Nanobody designs against PTS sugar transporter subunit IIB

Target, PTS sugar transporter subunit IIB from Bacillales: MKILLCCAAGMSTSLLVRKLQSLVSKEKKGYVIQAMDQDSAEVHLKNFDVVLIGPQIRYTLPRLKKIGESYEIPVEVINPTDYGRNNVEAILAFAEQLFSKKQEKLD

Starting nanobody, numbered sequentially along the chain: EVQLVESGGGLVQAGGSLRLSCAASGFTFSDNFMGWYRQAPGKQRVVVASINNQGFPLYSNSVKGRFTISRDNAKNTVYLQMNSLKPEDTAVYYCAKLAGDIISSSDKFVDYWGQGTQVTVSS

All structures and binding effects here are computed rather than measured.

1. Would the D31G/F33V/N53E design outcompete the starting nanobody for the target? Yes, it is predicted to, and these edits carry forward. Gly31 gives up a backbone hydrogen bond to target Arg18, Val33 only grazes target Gln34 where phenylalanine packed, and Glu53 keeps the bond to target Gln21. The gain may come from new hydrogen bonds nearby, linking binder Asn52 to the target's Ile33 backbone and the binder's Asp101 backbone to Gln34.

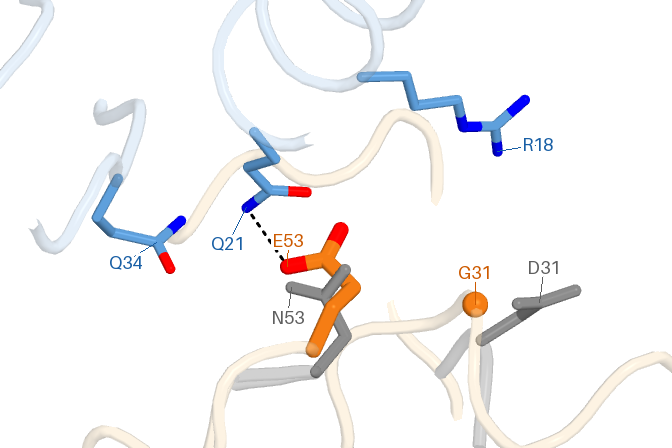
N53E and D31G near target Arg18, Gln21 and Gln34, with old side chains gray, new ones orange and target residues blue. Each close-up shows one of several predicted models, with close polar atoms joined by dashes; only those that persist from model to model count as bonds in the text.

2. Does V33L/Q54Y/D101E improve or worsen binding? It greatly worsens predicted binding against the best design so far, so the edits are dropped. Binder Gln54 hydrogen-bonds to the backbone of target Tyr31 and Ile33, whereas tyrosine only rests against target Gln21. Losing that amide, which both donates and accepts hydrogen bonds, is a likely cost, since Leu33 stays peripheral and Glu101 retains the salt bridge to target Arg18.

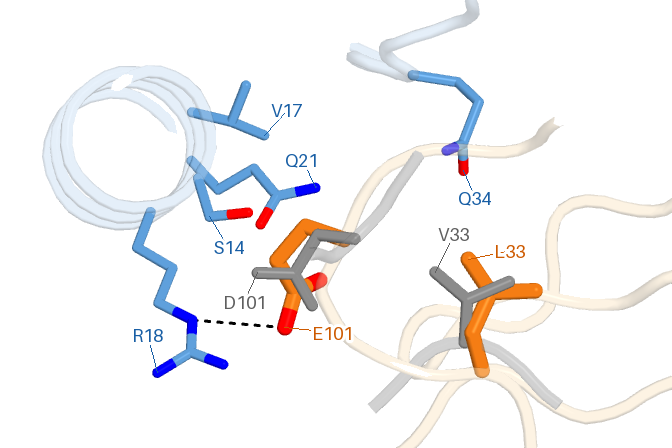
D101E and V33L near target Val17, Arg18 and Gln34.

3. How would you describe the impact of V33N/N52S/I102E on binding? Strongly negative, by prediction. Binder Ile102 sits against target Ala9, Thr13, Ala35 and Met36, but glutamate keeps only Ala35, and its charge probably suits this largely nonpolar patch poorly. The shorter Ser52 also loses asparagine's hydrogen bonds to target Ile33 and Gln34, while binder residue 33 remains at the margin.

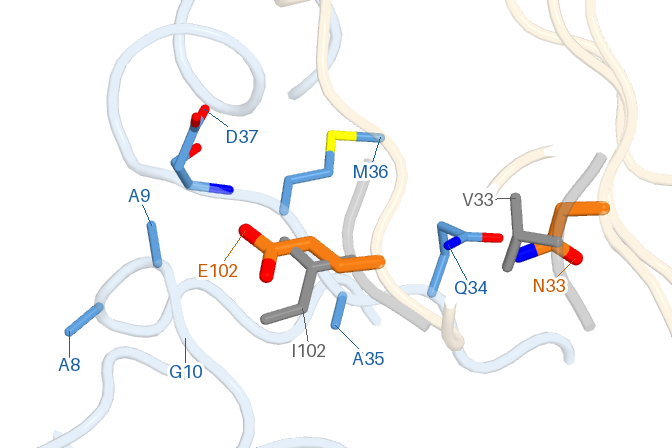
I102E and V33N near target Ala9, Gln34, Ala35 and Met36.

4. If we make E53S/Y59L/I103T, do we lose affinity? Yes, predicted affinity falls. Binder Ile103 pairs its backbone with those of target Ala35 and Asp37. Threonine loses the Asp37 pairing and trades nonpolar packing for a hydrogen bond to target Gln34, while binder Asp101 loses its salt bridge. A loosened CDR3 loop seems the likeliest cause, as Ser53 still bonds to target Gln21 and binder residue 59 hardly engages either way.

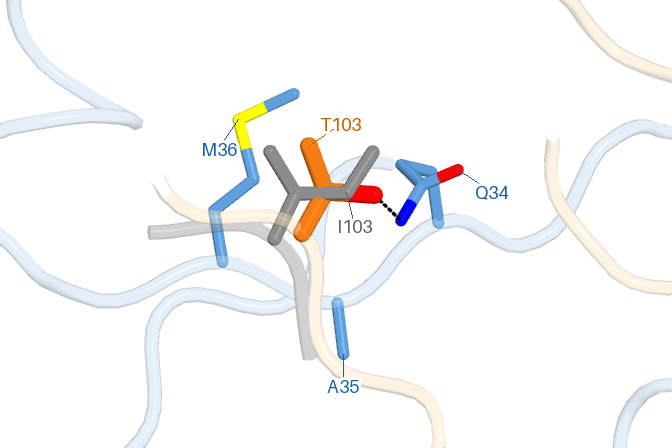
I103T beside target Gln34, Ala35 and Met36.

5. Does G31D/E53N/L98Y make a better or a worse binder? A better one, as modelled, and it becomes the best design so far. Asp31 restores the backbone hydrogen bond to target Arg18, and Asn53 bonds to target Gln21, now joined by binder Gln54. Binder Asp101 adds packing against target Ser14 and Val17. Neither leucine nor tyrosine at binder position 98 holds a lasting target contact, so the contacts leave that edit's share unexplained.

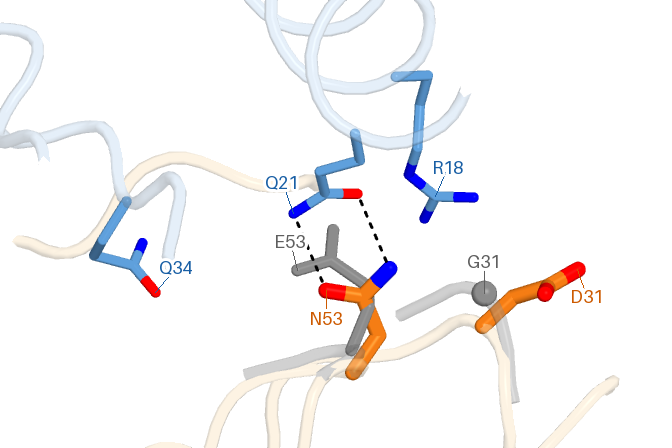
E53N and G31D near target Arg18, Gln21 and Gln34.

6. Would Q54V/F56L/D101W outcompete the best design so far? No, it is predicted to lose by a wide margin. Valine's side chain cannot make the hydrogen bonds of binder Gln54 to target Gln21, Tyr31 and Ile33. Leu56 keeps target Val32 and Phe48 but no longer reaches Lys2, and Trp101 lies along the target helix without a salt bridge to Arg18. Any of these losses could contribute.

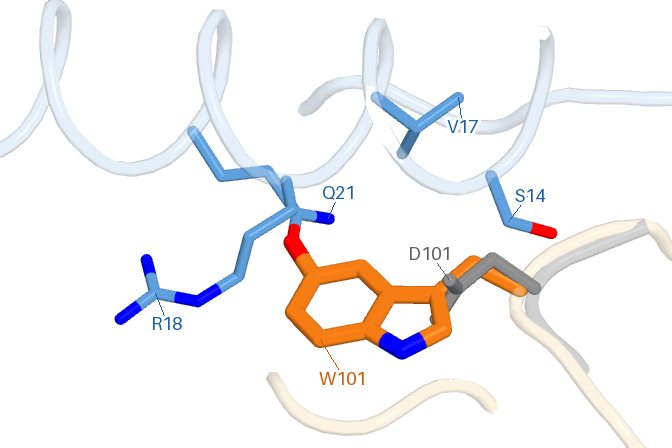
D101W beside target Ser14, Val17, Arg18 and Gln21.

7. Can you tell whether F29V/N53I/D101N improves or worsens binding? It worsens it, in the prediction. Ile53 replaces a hydrogen bond to target Gln21 with packing, and binder Gln54 lets go of Gln21 too. Neutral Asn101 exchanges the salt bridge with target Arg18 for hydrogen bonds to target Ser14. Binder residue 29 stays off the interface, so the changes along this target helix are the likelier cause.

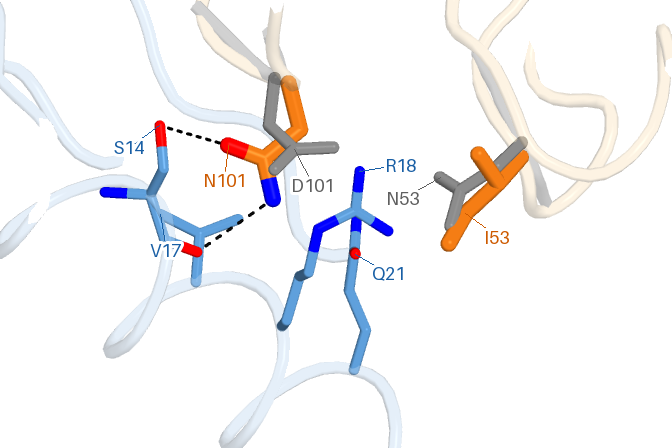
D101N and N53I near target Ser14, Arg18 and Gln21.

8. What impact does F29V/D101E/F109G have on binding? The predicted impact is negligible, and the edits are not kept. Glu101 preserves the negative charge and the salt bridge to target Arg18, while Val29 again makes no lasting contact. Gly109 removes the ring that lay against target Ala9, and binder Lys108 loses its salt bridge to target Asp37, which suggests that neither contact is essential.

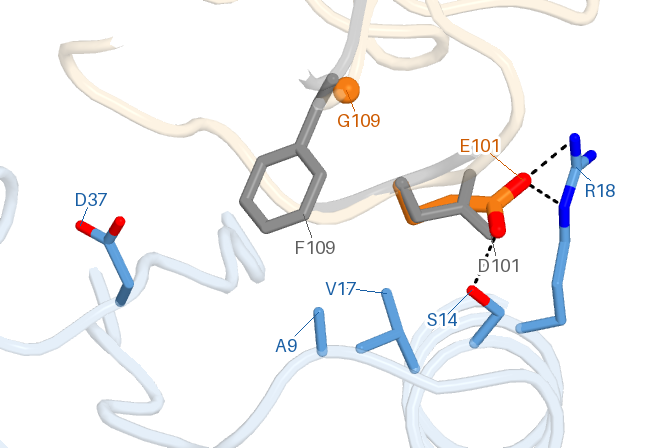
D101E and F109G near target Ala9, Ser14, Arg18 and Asp37.

9. If we make L58R/S104G/S105D, do we lose affinity? Yes, it is expected to fall. Binder Leu58 nestles among target Met36, His44, Asn47 and Phe48, whereas charged arginine keeps only His44, probably a poor match for this partly hydrophobic surface. Gly104 lacks the hydroxyl that bonded to target Asp37. Asp105 keeps the backbone bond to target Ser40 and adds a hydrogen bond to His44, apparently too little to compensate.

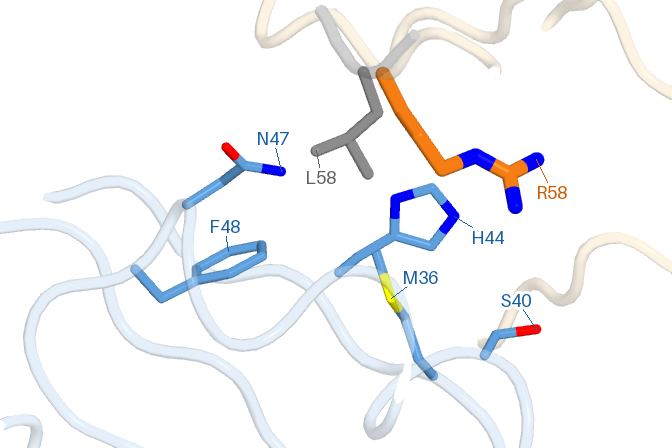
L58R beside target Met36, His44, Asn47 and Phe48.

10. Does N53V/A99K/D107G turn this into a better or a worse binder? Neither; predicted binding is comparable, and design 5 remains the best design so far. Val53 cannot hydrogen-bond to target Gln21 as asparagine does, and binder Gln54 loses its bond there too, so these bonds look dispensable. Binder positions 99 and 107 have no stable target contact before or after.

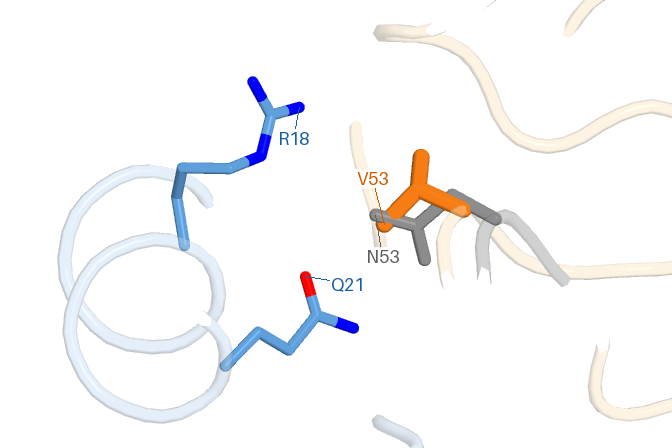
N53V beside target Arg18 and Gln21.

11. Would N52D/F56L/S105T outcompete the best design so far? No, it is expected to lose badly. No reliable bound arrangement emerges, so we can reason only from the old contacts. Aspartate lacks the amide donor of binder Asn52, which bonds to target Ile33 and Gln34. Leu56 offers less surface than phenylalanine to target Lys2, Val32 and Phe48, and Thr105 adds bulk near target Ser40.

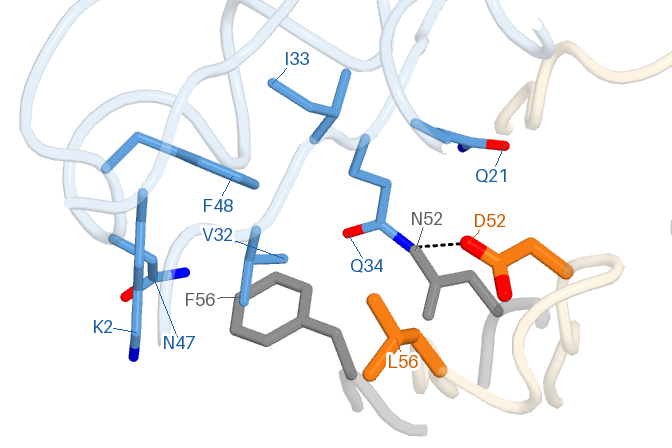
F56L and N52D near target Lys2, Val32, Ile33, Gln34 and Phe48.

12. Does F56Y/I103Y/K108D improve or worsen binding? It worsens computed binding. Tyr56 preserves phenylalanine's contacts. Tyr103 keeps the backbone pairing, but its ring packs against target Met36, Ser40 and His44 instead of Gln34, and binder Asp101 loses its backbone bond to Gln34. Asp108 reverses a charge and forfeits the salt bridge to target Asp37. The bulkier ring or the added acid could be responsible.

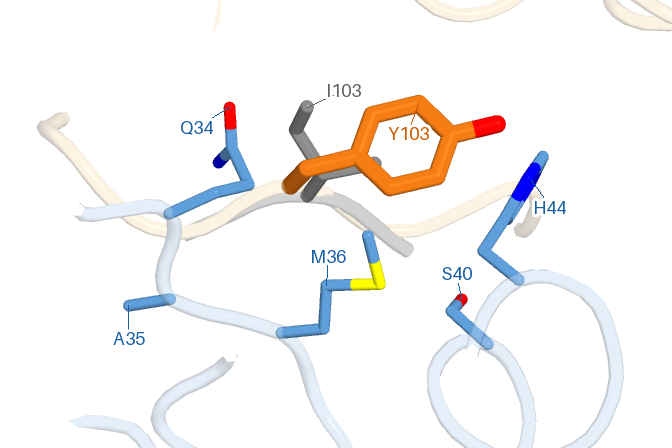
I103Y beside target Gln34, Met36, Ser40 and His44.

13. How would you describe the impact of D31F/L58W/I103V? Strongly negative, as modelled. Phe31 loses the backbone hydrogen bond to target Arg18. The larger Trp58 reaches target Gln34 but leaves Asn47, which also loses its bond to binder Lys64. Val103, though only a carbon smaller than isoleucine, loses the backbone pairing with target Asp37, as threonine does. The damage may be spread across these sites.

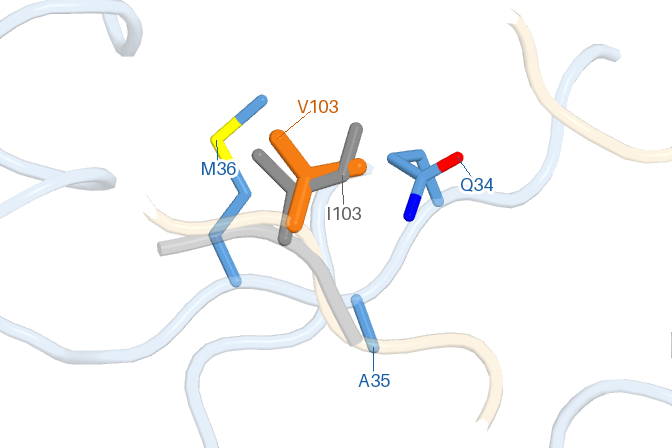
I103V beside target Gln34, Ala35 and Met36.

14. If we make L58I/Y59F/S104D, do we lose affinity? Yes, predicted affinity falls steeply. Binder Ser104 hydrogen-bonds to target Asp37, whereas aspartate puts one negative charge beside another. That repulsion is a plausible main cause, because the other changes look milder: Ile58 retains leucine's partners except target Asn47, and Phe59 only brushes target His44, as tyrosine does.

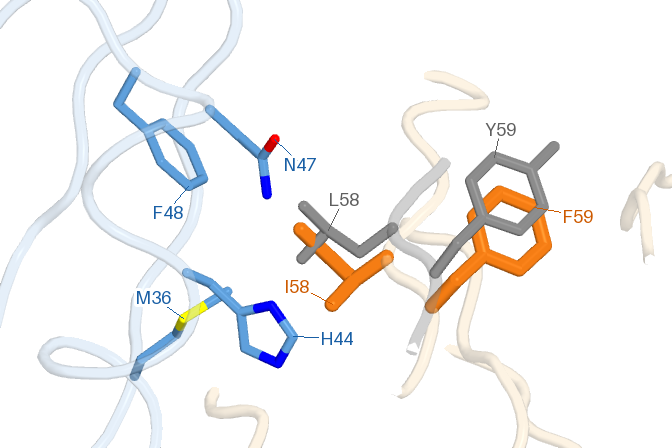
L58I and Y59F near target Met36, His44, Asn47 and Phe48.

15. Does F29V/D101N/K108A give a better or a worse binder? Neither; it is predicted to be comparable, and is not kept. Asn101 and Ala108 surrender the salt bridges to target Arg18 and Asp37, perhaps offset by a new backbone hydrogen bond from binder Gly100 to target Ser14. Design 7 shares F29V/D101N, which hints that N53I is the liability there, although K108A could be compensating here.

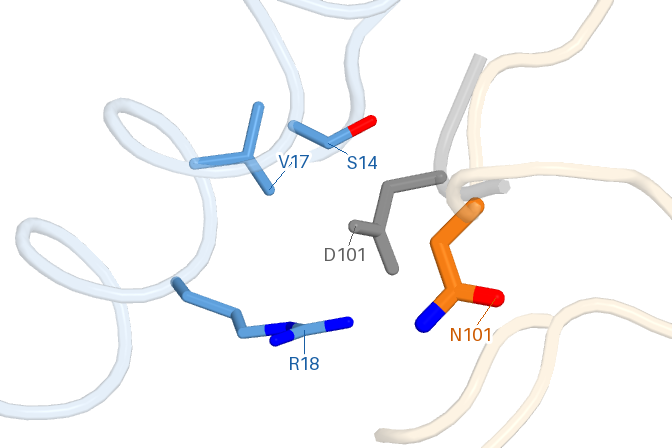
D101N beside target Ser14, Val17 and Arg18.

16. Would N52Q/N53Y/F56L outcompete the best design so far? No, the prediction puts it far behind, with a placement too uncertain to read contacts from. Gln52 may overshoot the bonds that asparagine makes to target Ile33 and Gln34, and Tyr53 puts a bulky ring where an amide met target Gln21. Every design containing F56L fares far worse, but that edit never appears alone.

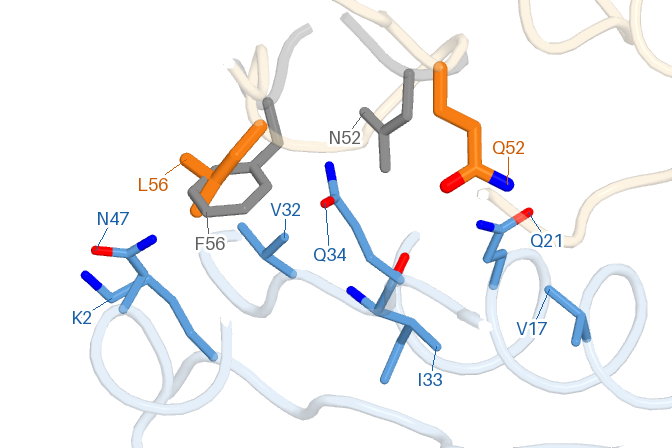
N52Q and F56L near target Lys2, Val32, Ile33 and Gln34.

17. Can you tell whether D31W/S104K/K108H improves or worsens binding? It worsens modelled binding. Despite its positive charge, Lys104 merely lies against target Asp37, losing serine's hydrogen bond, and His108 drops the salt bridge to that residue. Trp31 swaps a backbone bond to target Arg18 for packing, while binder Asp101 loses its salt bridge there. New bonds from binder Ser105 to Asp37 apparently cannot cover these losses.

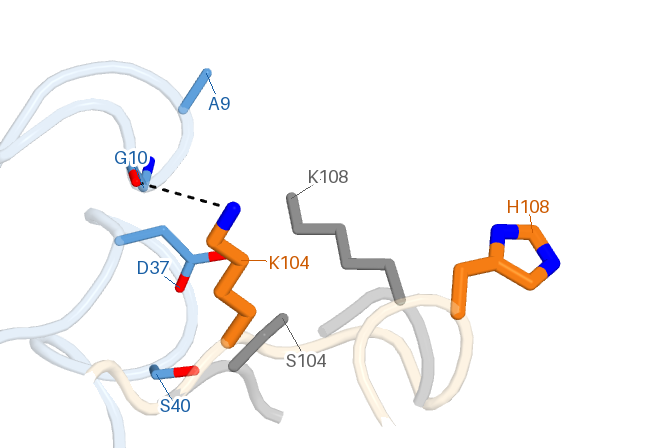
S104K and K108H near target Ala9, Asp37 and Ser40.

18. What impact does F56E/I103L/F109Y have on binding? A strongly negative one is predicted, with no trustworthy bound structure to explain it. Glu56 would bring a charge to where phenylalanine covers target Val32 and Phe48, probably a poor exchange. Leu103 changes the branching of a residue that pairs with the target backbone, and Tyr109 adds a hydroxyl to the ring beside target Ala9.

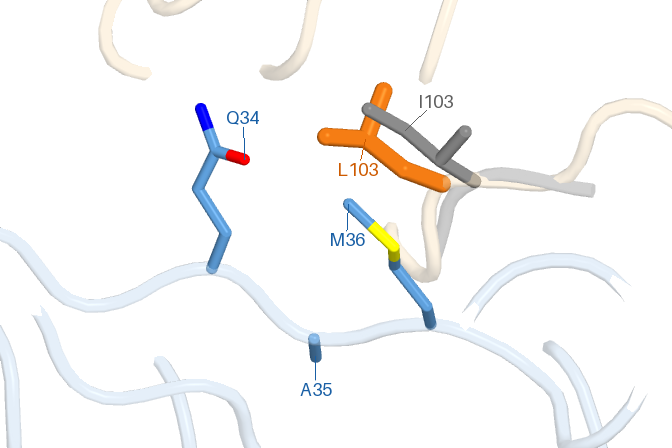
I103L beside target Gln34, Ala35 and Met36.

19. If we make F29V/D101Y/I102F, do we lose affinity? No, we are predicted to gain it, and the edits are kept. Phe102 retains isoleucine's partners and adds target Cys7, Ala8 and Asp37, suggesting that it fills the patch more completely. Tyr101 gives up the salt bridge but packs along target Ser14, Val17 and Arg18, with backbone bonds to Ser14 and Gln34. Val29 stays off the interface, so the aromatic pair probably supplies the gain, though their shares cannot be separated.

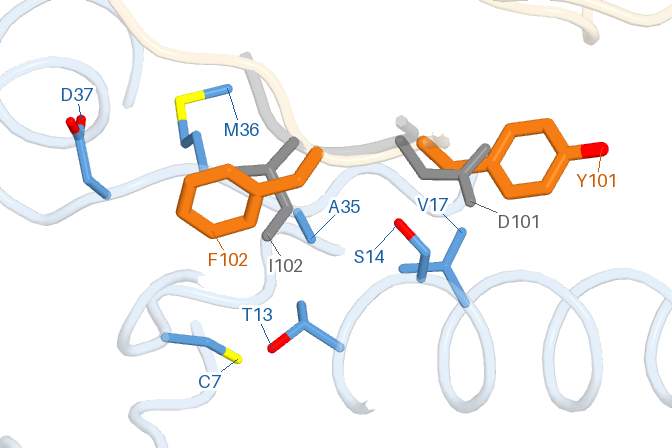
I102F and D101Y near target Cys7, Thr13, Ser14, Val17 and Met36.

Design 19 is the best overall. It differs from the start by F29V/F33V/L98Y/D101Y/I102F and is predicted to bind far better, with a confidently modelled interface.

Final nanobody: EVQLVESGGGLVQAGGSLRLSCAASGFTVSDNVMGWYRQAPGKQRVVVASINNQGFPLYSNSVKGRFTISRDNAKNTVYLQMNSLKPEDTAVYYCAKYAGYFISSSDKFVDYWGQGTQVTVSS

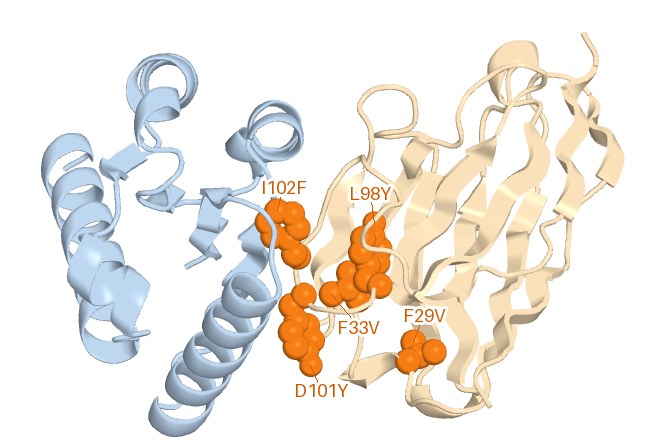
The final complex, with the target pale blue, the binder pale orange and side chains that differ from the start as orange spheres.

The predictions favor a binder that grips the target's Tyr31 to Asp37 stretch through backbone hydrogen bonds and covers the nonpolar patches beside it. In the binder's CDR2, that means the amides of Asn52 and Gln54, an aromatic ring at 56 over target Val32 and Phe48, and leucine at 58 against target His44 and Asn47. In CDR3, it means a large hydrophobic residue at 102, best seen as phenylalanine alongside Tyr101, isoleucine at 103 where the backbones pair, and a small hydrogen-bonding serine at 104 facing target Asp37.

The salt bridges from binder positions 101 and 108 appear optional, and position 53 tolerates some variety. The predictions disfavor designs that replace the amides at 52 or 54, remove the ring at 56, put charge at 56, 58 or 102, reshape 103, or set an acid at 104. Because the edits come in groups, each preference is an inference.